Researcher: The target is the cyanobacterial large ribosomal subunit protein uL29: MALPKIAEVRKMSDEEIAAAILAAKKKLFELRLQQATRRLEKTHEFKHTRHRLGQLLTVERERQLAQSTPEA

The starting nanobody, numbered sequentially along its chain, is: QVQLVESGGGSAQPGGSLRLSCAVSGSISGILAVGWFRQAPGKQRELVARIIAIIDFPNYADSVKGRFTISRDNGWNTVYLQSNSLKPEDSAVYYCNVDKSTGSGGGLYDYWGQGTQVTVSS

Predicted structure:
């Protein structure tokens, strides 16, 4: 079993990344609700989902910068 | 290439249950999403339930939340839709859908099954 690496995210299209970001944010919201109601069984899901979201946001930002000239 | 075959459709009474299955064969590497859509006569095809694979978290249409459950086996070779508390408005052709990465940094391949009819008598 291997965790997703940023190289795997780089194979995704812009549309796939946007959908995955939305899914990750929804999952984090639901995990917060489960934790608040003491129903959360696997606490590592927070870390994994936040890590995946971070990878997705990183690639999204890189592509946005590649499409426009930085002003700096 | 991916081939999708739905099964488990049929007739149900209101309040009844059906379990739909989608056998996924061919190359399963690069699957980004699996899901179920449905289309009633005279209506557009609509999302019912979907799992984004990298997040592994289900999303449901509001009309089915709490009644339907999407799931999959560990190998992503079978996708299920457990449909409980069925209503006449759930009658439709249900389609399995798989999205795969193109592998070239852009675009999706959308694969669809042939559809399976679900009919809930009024």
């Amino acid at each position: 079993m291997a965790l997703p690496k940023i190289a795997e995210v780089r194979k995704m299209s812009d549309e796939e990344i946007a959908a995955a970001i939305l899914a990750a944010k929804k999952k984090l919201f639901e995990l917060r609700l489960q934790q608040a109601t003491r129903r959360l069984e696997k606490t590592h899901e927070f870390k994994h989902t936040r890590h995946r979201l971070g990878q997705l946001l990183t690639v999204e930002r890189e592509r946005q910068l590649a499409q426009s000239t930085p002003e700096a | 290439q991916v081939q999708l075959v739905e099964s488990g459709g049929g007739s149900a009474q209101p309040g009844g249950s059906l379990r739909l299955s989608c056998a996924v064969s061919g190359s399963i590497s690069g699957i980004l999403a699996v899901g179920w859509f449905r289309q009633a006569p005279g209506k557009q095809r609509e999302l019912v339930a979907r799992i984004i694979a990298i997040i592994d978290f289900p999303n449901y249409a509001d009309s089915v939340k709490g009644r339907f459950t999407i799931s999959r086996d560990n190998g992503w070779n079978t996708v299920y839709l457990q449909s409980n508390s069925l209503k006449p408005e759930d009658s439709a052709v249900y389609y399995c859908n798989v999205d795969k990465s193109t592998g070239s940094g852009g675009g999706l391949y959308d694969y669809w099954g042939q559809g399976t009819q679900v009919t809930v008598s009024s």

Modeller: Every structure and effect here is predicted, and none comes from measurement.

Researcher: Which way does affinity move with Gly30Asp + Leu108Arg in the binder?

Modeller: Upward, by prediction, so this variant becomes the incumbent, the design that subsequent replacements build on. In CDR1, Gly30 has no stable contact, whereas Asp30 forms a salt bridge with target Lys11. In CDR3, Leu108 rests against target Glu16, and arginine offers that acid an opposite charge and a salt bridge. Either pairing may supply the gain.

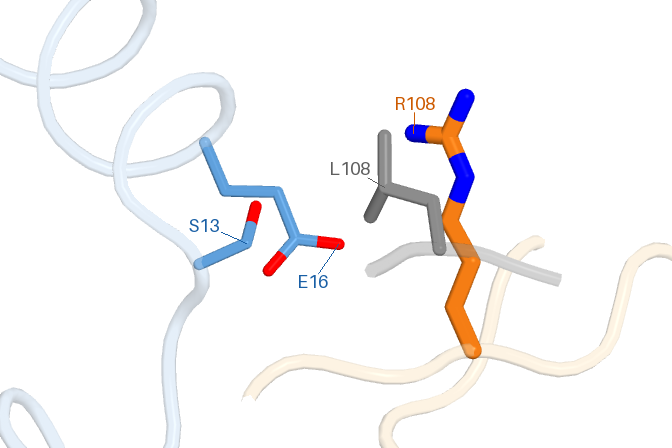
Leu108Arg beside target Ser13 and Glu16, with the old side chain gray, the new one orange and target residues blue. These views use one predicted model apiece and draw its polar contacts as dashes; the text follows the consensus of the predictions, so the two can differ.

Researcher: What does Leu32His + Ile52Thr do to the interaction?

Modeller: It is predicted to loosen it, and the incumbent stays. His32 in CDR1 keeps leucine's contact with target Glu16 and adds Met12. In CDR2, however, Ile52 covers target Ala19 and Ala20, and the smaller, polar threonine loses that hold. The binder's Asp30 salt bridge also goes. These losses plausibly outweigh the added contact.

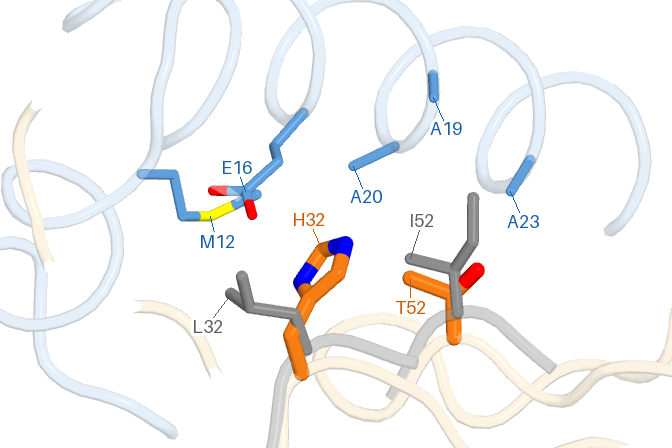
Leu32His + Ile52Thr near target Met12, Glu16, Ala19 and Ala20.

Researcher: Would you expect Asp30Trp + Ile55Asn to bind less well than the incumbent?

Modeller: Yes, far weaker binding is expected. Ile55 in CDR2 lies against target Ala20, Ala23, Ala24, Lys27 and Arg52, with a backbone hydrogen bond to Lys27. Polar asparagine probably suits that alanine-rich surface poorly, and tryptophan cannot form the salt bridge to target Lys11. The variant has no reliable pose, so this is inference.

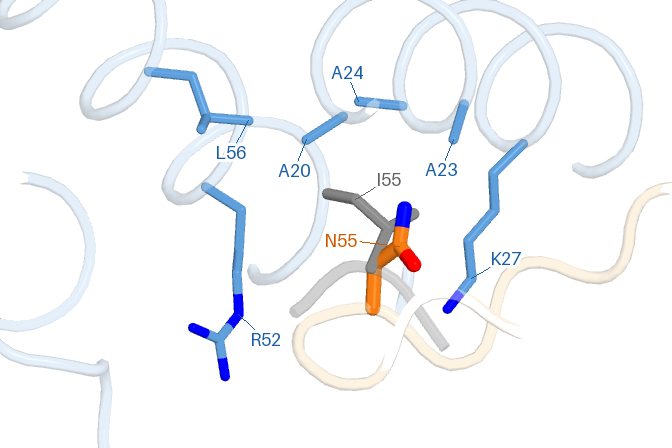
Ile55Asn laid onto the earlier pose, near target Ala20, Ala23, Ala24 and Lys27.

Researcher: Where does affinity go with Leu32Phe + Ile55Val + Asp56Tyr + Arg108Lys?

Modeller: Downward, in the prediction. Valine shortens the side chain on the target's alanines, and lysine alters the partner of target Glu16. Bulky rings replace Leu32, also beside Glu16, and Asp56, which only grazes target Lys27. The new placement is uncertain, and no single replacement can be blamed.

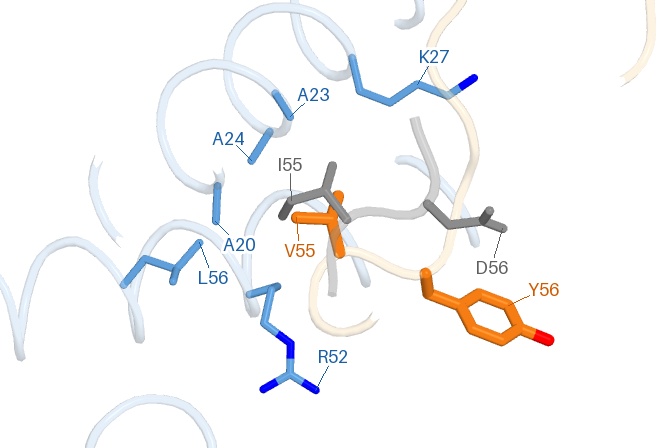
Ile55Val + Asp56Tyr near target Ala23, Ala24, Lys27 and Arg52.

Researcher: Tell me what Ile52Trp + Ile55Gln does to the interaction.

Modeller: It greatly loosens the modelled interaction. Both binder isoleucines sit on alanines of a target helix, whose small methyl groups allow close nonpolar packing. Tryptophan may be too large and glutamine too polar, though there is no dependable pose to show it.

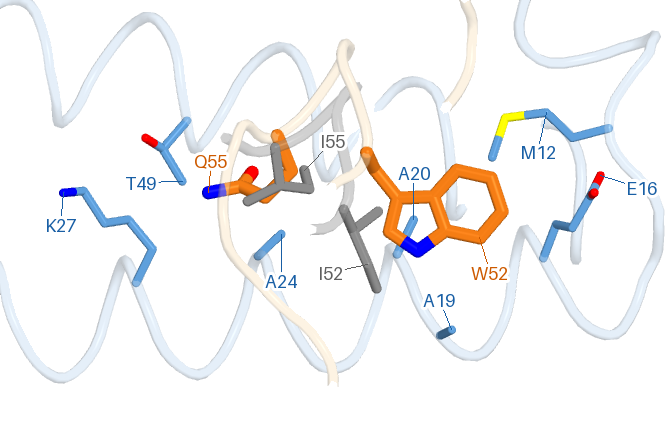
Ile52Trp + Ile55Gln near target Ala19, Ala20, Ala24 and Lys27.

Researcher: Should Asp30Lys + Ile54Leu bind less well than the incumbent?

Modeller: No, comparable binding is predicted, and the incumbent is kept. Lys30 trades the salt bridge for a like charge near target Lys11. In CDR2, Leu54 retains isoleucine's packing with target Met12 and Arg52 and its backbone hydrogen bond to the latter, and also reaches Leu56. Binder Ile55 loses touch with target Arg52. Gains and losses may cancel, or the salt bridge may matter little.

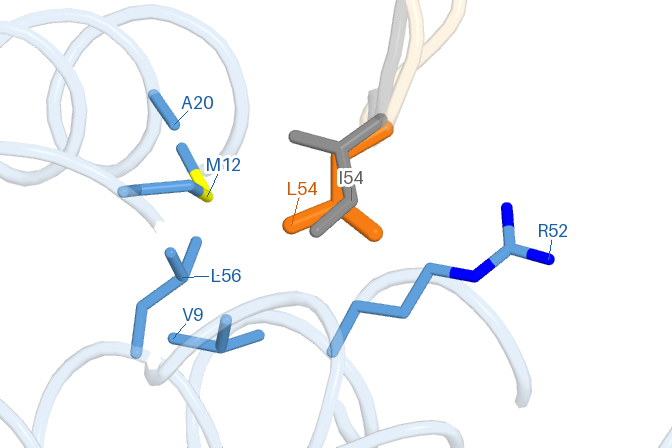
Ile54Leu among target Met12, Arg52 and Leu56.

Researcher: In which direction does Ile54Gly + Ile55Val move affinity?

Modeller: Steeply downward, as computed. Glycine removes the side chain that meets target Met12 and Arg52 and makes the loop more flexible, while valine trims its neighbor. Lost nonpolar packing is a likely cause, but the variant cannot be placed with confidence.

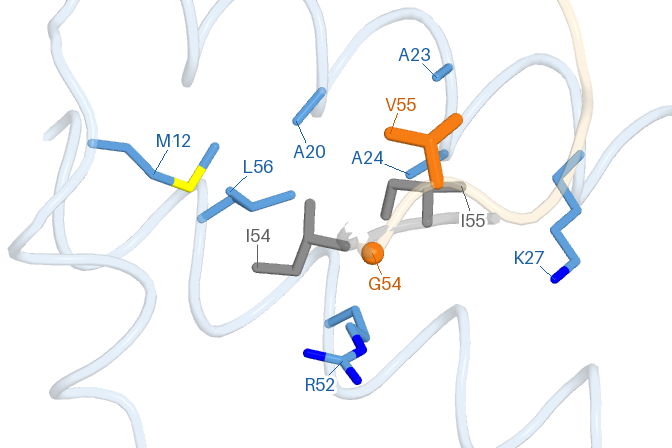
Ile54Gly + Ile55Val laid onto the earlier pose, near target Met12, Ala24 and Arg52.

Researcher: How does Asp30Gly + Ile54Glu affect the interaction?

Modeller: It is predicted to loosen it severely, leaving no trustworthy pose. Gly30 gives up the salt bridge to target Lys11, but the starting design docks with glycine there. Suspicion therefore leans toward Glu54, which would bring a charge against target Met12, a cost that nearby target Arg52 may not repay.

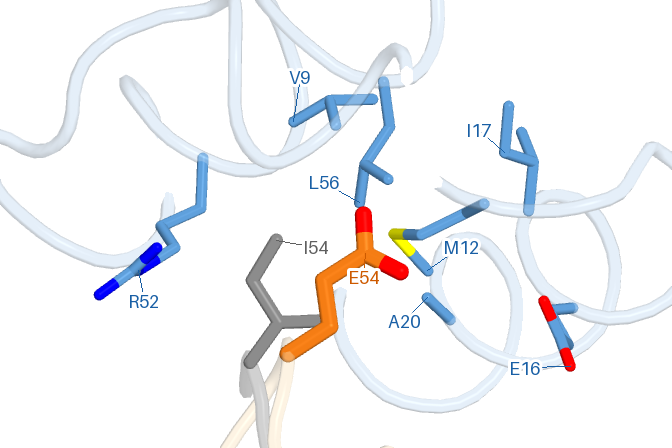
Ile54Glu laid onto the earlier pose, near target Val9, Met12, Arg52 and Leu56.

Researcher: Would you anticipate weaker binding from Leu32Ile + Ile55Asp?

Modeller: Yes, much weaker binding is predicted. Isoleucine changes the shape presented to target Glu16, and aspartate would put a carboxylate on the target's alanine patch. Stripping water from a charge is costly, which could explain the drop, although the new contacts are unresolved.

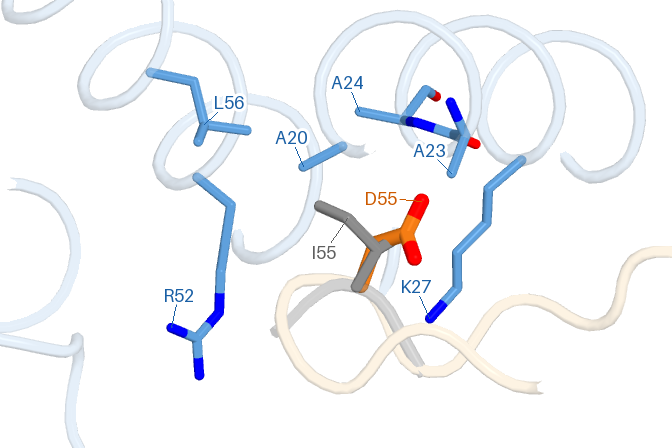
Ile55Asp laid onto the earlier pose, near target Ala20, Ala23, Ala24 and Lys27.

Researcher: Which way does affinity move with Ile54Phe + Arg108Asn?

Modeller: Upward, by prediction, and both replacements enter the incumbent. Ile54 meets target Met12 and Arg52, whereas Phe54 spans target Val9, Arg52, Gln55 and Leu56, without the backbone hydrogen bond. Asn108 exchanges the salt bridge with target Glu16 for a hydrogen bond and packing, and binder Ile55 loses contact with target Arg52. The ring plausibly fills the space between helices better, though this step does not isolate it.

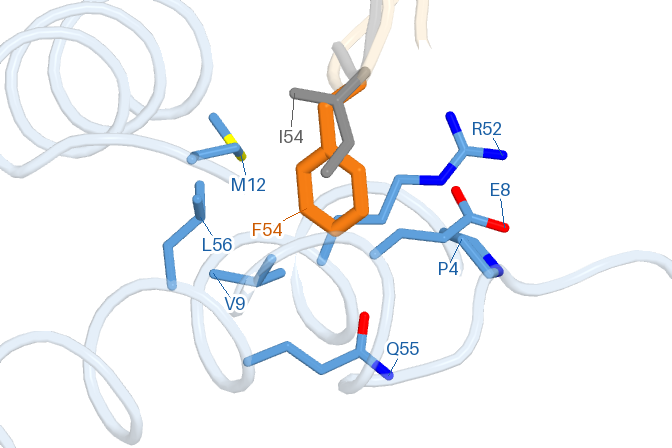
Ile54Phe among target Val9, Arg52, Gln55 and Leu56.

Researcher: What does Phe54Val + Gly105Asp do to the interaction?

Modeller: It sharply loosens the predicted interaction. Valine is probably too short to span the ring's contacts. Gly105 in CDR3 skims target Arg10 through Ser13 and Arg63, where aspartate might crowd the approach. Without a credible pose, both explanations remain tentative.

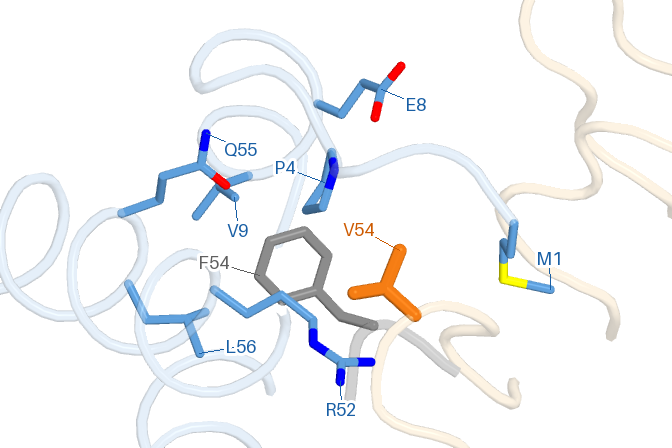
Phe54Val near target Val9, Arg52, Gln55 and Leu56.

Researcher: Is Leu32Glu + Gly106Pro likely to bind less well than the incumbent?

Modeller: Yes, far poorer binding is expected. Leu32 leans on target Glu16, so glutamate would set acid against acid. Gly106 has no lasting target contact, but proline could restrict the shape of CDR3. The bound arrangement is too uncertain to confirm either idea.

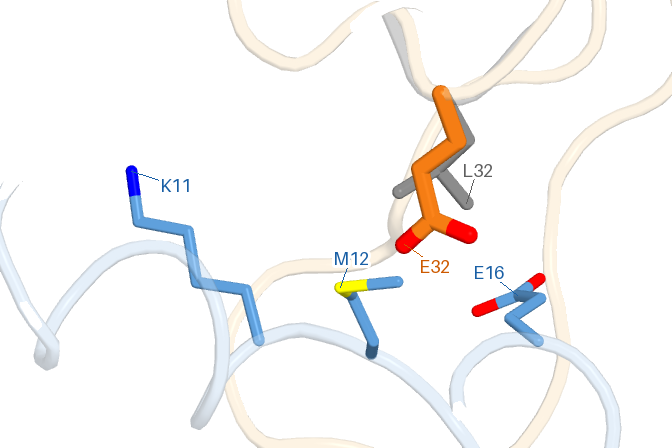
Leu32Glu laid onto the earlier pose, near target Lys11, Met12 and Glu16.

Researcher: Where does Asp30Tyr + Phe57Ser take affinity?

Modeller: Far downward, in the prediction. Phe57 in CDR2 lies across target Lys26, Lys27 and Glu30, whose side chains offer nonpolar stems beneath their charged tips. Serine presumably cannot cover them, and Tyr30 forfeits the charge paired with target Lys11. No clear pose emerges.

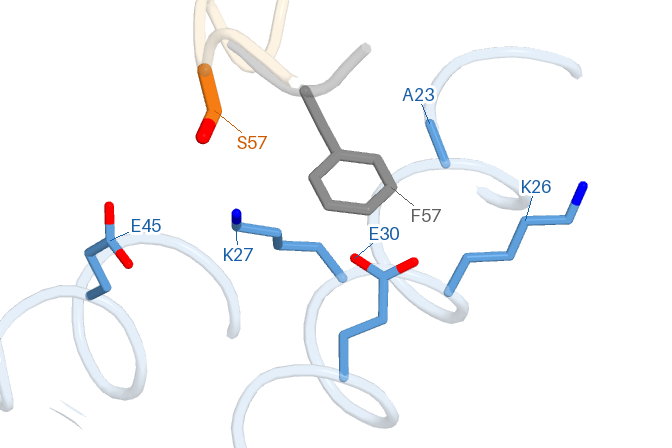
Phe57Ser beside target Lys26, Lys27 and Glu30.

Researcher: Say what Ile31Leu + Phe57Tyr + Gly105Pro + Gly106Ser does to the interaction.

Modeller: It tightens the modelled interaction, and all four pass into the incumbent. Tyr57 keeps the ring's packing and adds a hydrogen bond to target Glu30. Pro105 settles against target Arg63, which glycine only brushes. Binder positions 31 and 106 make no stable contact before or after. Target Glu16 gains a salt bridge from binder Arg50 and loses its hydrogen bond with Asn108. The new contacts may all help, but the credit cannot be divided.

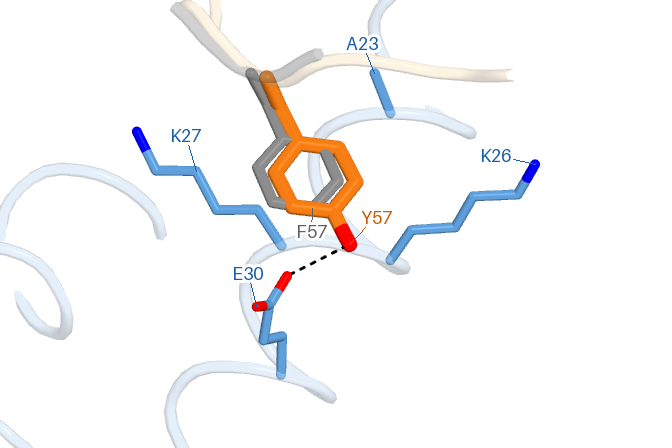
Phe57Tyr beside target Lys26, Lys27 and Glu30.

Researcher: Would you expect weaker binding with Asp56Asn + Ser101Asp?

Modeller: Yes, the predicted loss is large. Ser101 in CDR3 hydrogen-bonds to the backbone of target Lys11, and aspartate cannot donate such a bond as a hydroxyl can. Asn56 removes a negative charge at the edge of target Lys27. Either could matter, and the variant's position is unsettled.

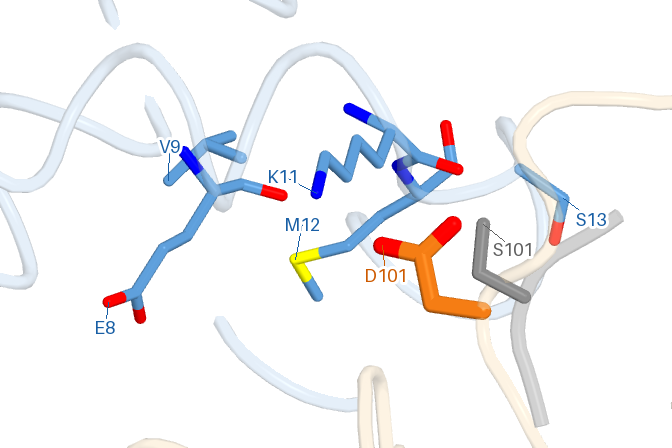
Ser101Asp laid onto the earlier pose, near target Glu8, Lys11 and Met12.

Researcher: Which direction does affinity take with Gly107Ser + Asn108Asp?

Modeller: Sharply downward, as computed. In the incumbent, Gly107 grazes target Ser13 and Asn108 hydrogen-bonds to it, but neither new residue holds a contact. The binder shifts, separating its Leu32 from target Met12 and its Phe54 from target Lys5, and breaking its Asn59 hydrogen bond to target Lys26. Repulsion from target Glu16 or an altered loop shape might start that movement.

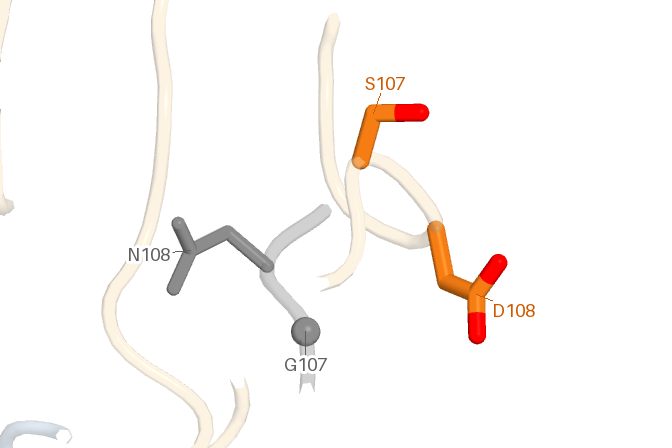
Gly107Ser + Asn108Asp with the old binder laid onto the new pose and no target residue close enough to draw.

Researcher: What happens to the interaction with Phe54Tyr + Gly107Met?

Modeller: It is predicted to loosen greatly. Phe54 now nestles among target Lys5, Val9, Arg52 and Leu56, where an added hydroxyl may lack room or a partner. Methionine adds bulk near target Ser13. With no reliable pose, the cause stays open.

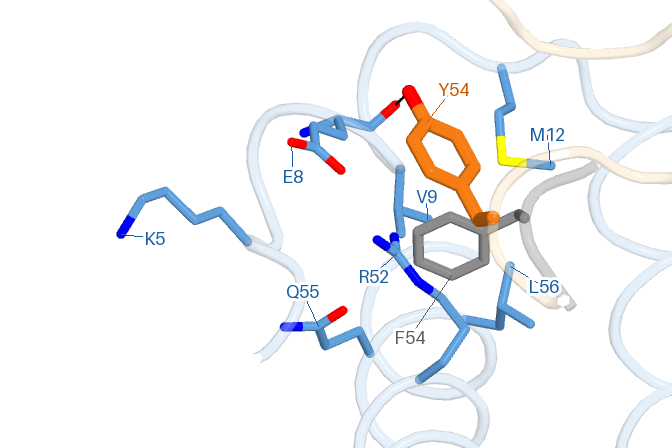
Phe54Tyr among target Lys5, Val9, Arg52 and Leu56.

Researcher: Should Ile52Phe + Ser101Gln bind less well than the incumbent?

Modeller: Yes, much weaker binding is expected. Phe52 still covers target Ala19 and Ala20, while Gln101 rests on target Lys11 and moves its hydrogen bond to the backbone of Glu8. Binder Asp30 loses its salt bridge, Phe54 loses target Lys5, and Ile55 trades target Ala20 for Arg52. The larger side chains may keep their own contacts at their neighbors' expense.

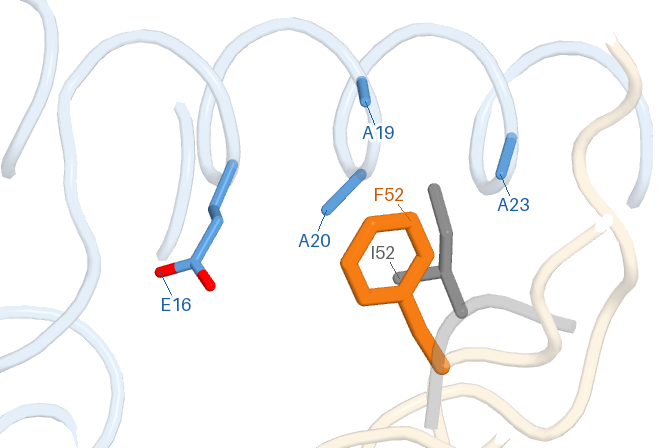
Ile52Phe beside target Glu16, Ala19, Ala20 and Ala23.

Researcher: How does affinity move with Arg50Lys + Phe54His?

Modeller: Far downward, by prediction, so the incumbent stands. Lysine keeps the charge of Arg50 in CDR2 but may not reproduce its salt bridge to target Glu16. Histidine offers a smaller, more polar ring to target Val9 and Leu56. Both readings are inferences, since the variant has no convincing placement.

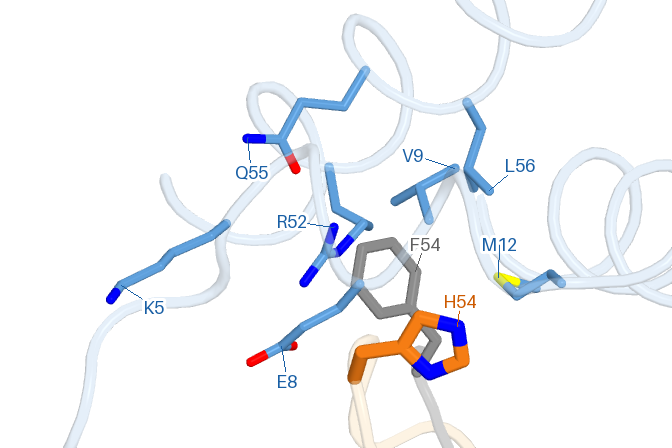
Phe54His among target Lys5, Val9, Arg52 and Leu56.

Researcher: Which design is best overall?

Modeller: The one carrying Gly30Asp + Ile31Leu + Ile54Phe + Phe57Tyr + Gly105Pro + Gly106Ser + Leu108Asn. It is predicted to bind far better than the start, with moderate confidence in its interface.

Its sequence is: QVQLVESGGGSAQPGGSLRLSCAVSGSISDLLAVGWFRQAPGKQRELVARIIAFIDYPNYADSVKGRFTISRDNGWNTVYLQSNSLKPEDSAVYYCNVDKSTGSPSGNYDYWGQGTQVTVSS

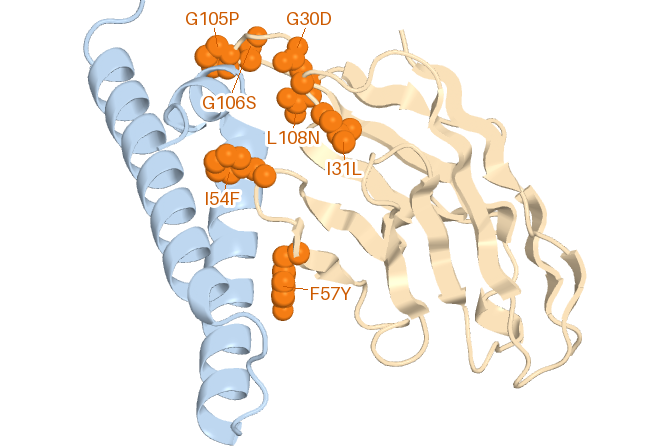
The whole final complex, with the target pale blue, the binder pale orange and side chains that differ from the start as orange spheres.

Researcher: What does this target want from a binder?

Modeller: The predictions favor a nonpolar CDR2 core. Binder Ile52 and Ile55 cover the target's alanine patch, and Phe54 fits among target Lys5, Val9, Arg52 and Leu56. Position 57 suits an aromatic ring over target Lys26 and Lys27, with tyrosine also hydrogen-bonding to Glu30.

Around that core, the favored design pairs binder Arg50 with target Glu16, Ser101 with the Lys11 backbone, Asn108 with Ser13 and Asn59 with Lys26. Its Leu32 rests on target Met12 and Glu16, and its Pro105 on Arg63. Binder Asp30 complements target Lys11, although one variant fares comparably without that bridge.

The predictions disfavor small or polar residues at binder positions 52, 54 and 55, serine at 57, extra bulk at 52 and 101, and acids at 32, 101, 105 and 108. Every step combines replacements, so each of these preferences is an inference, best supported at 54 and 55.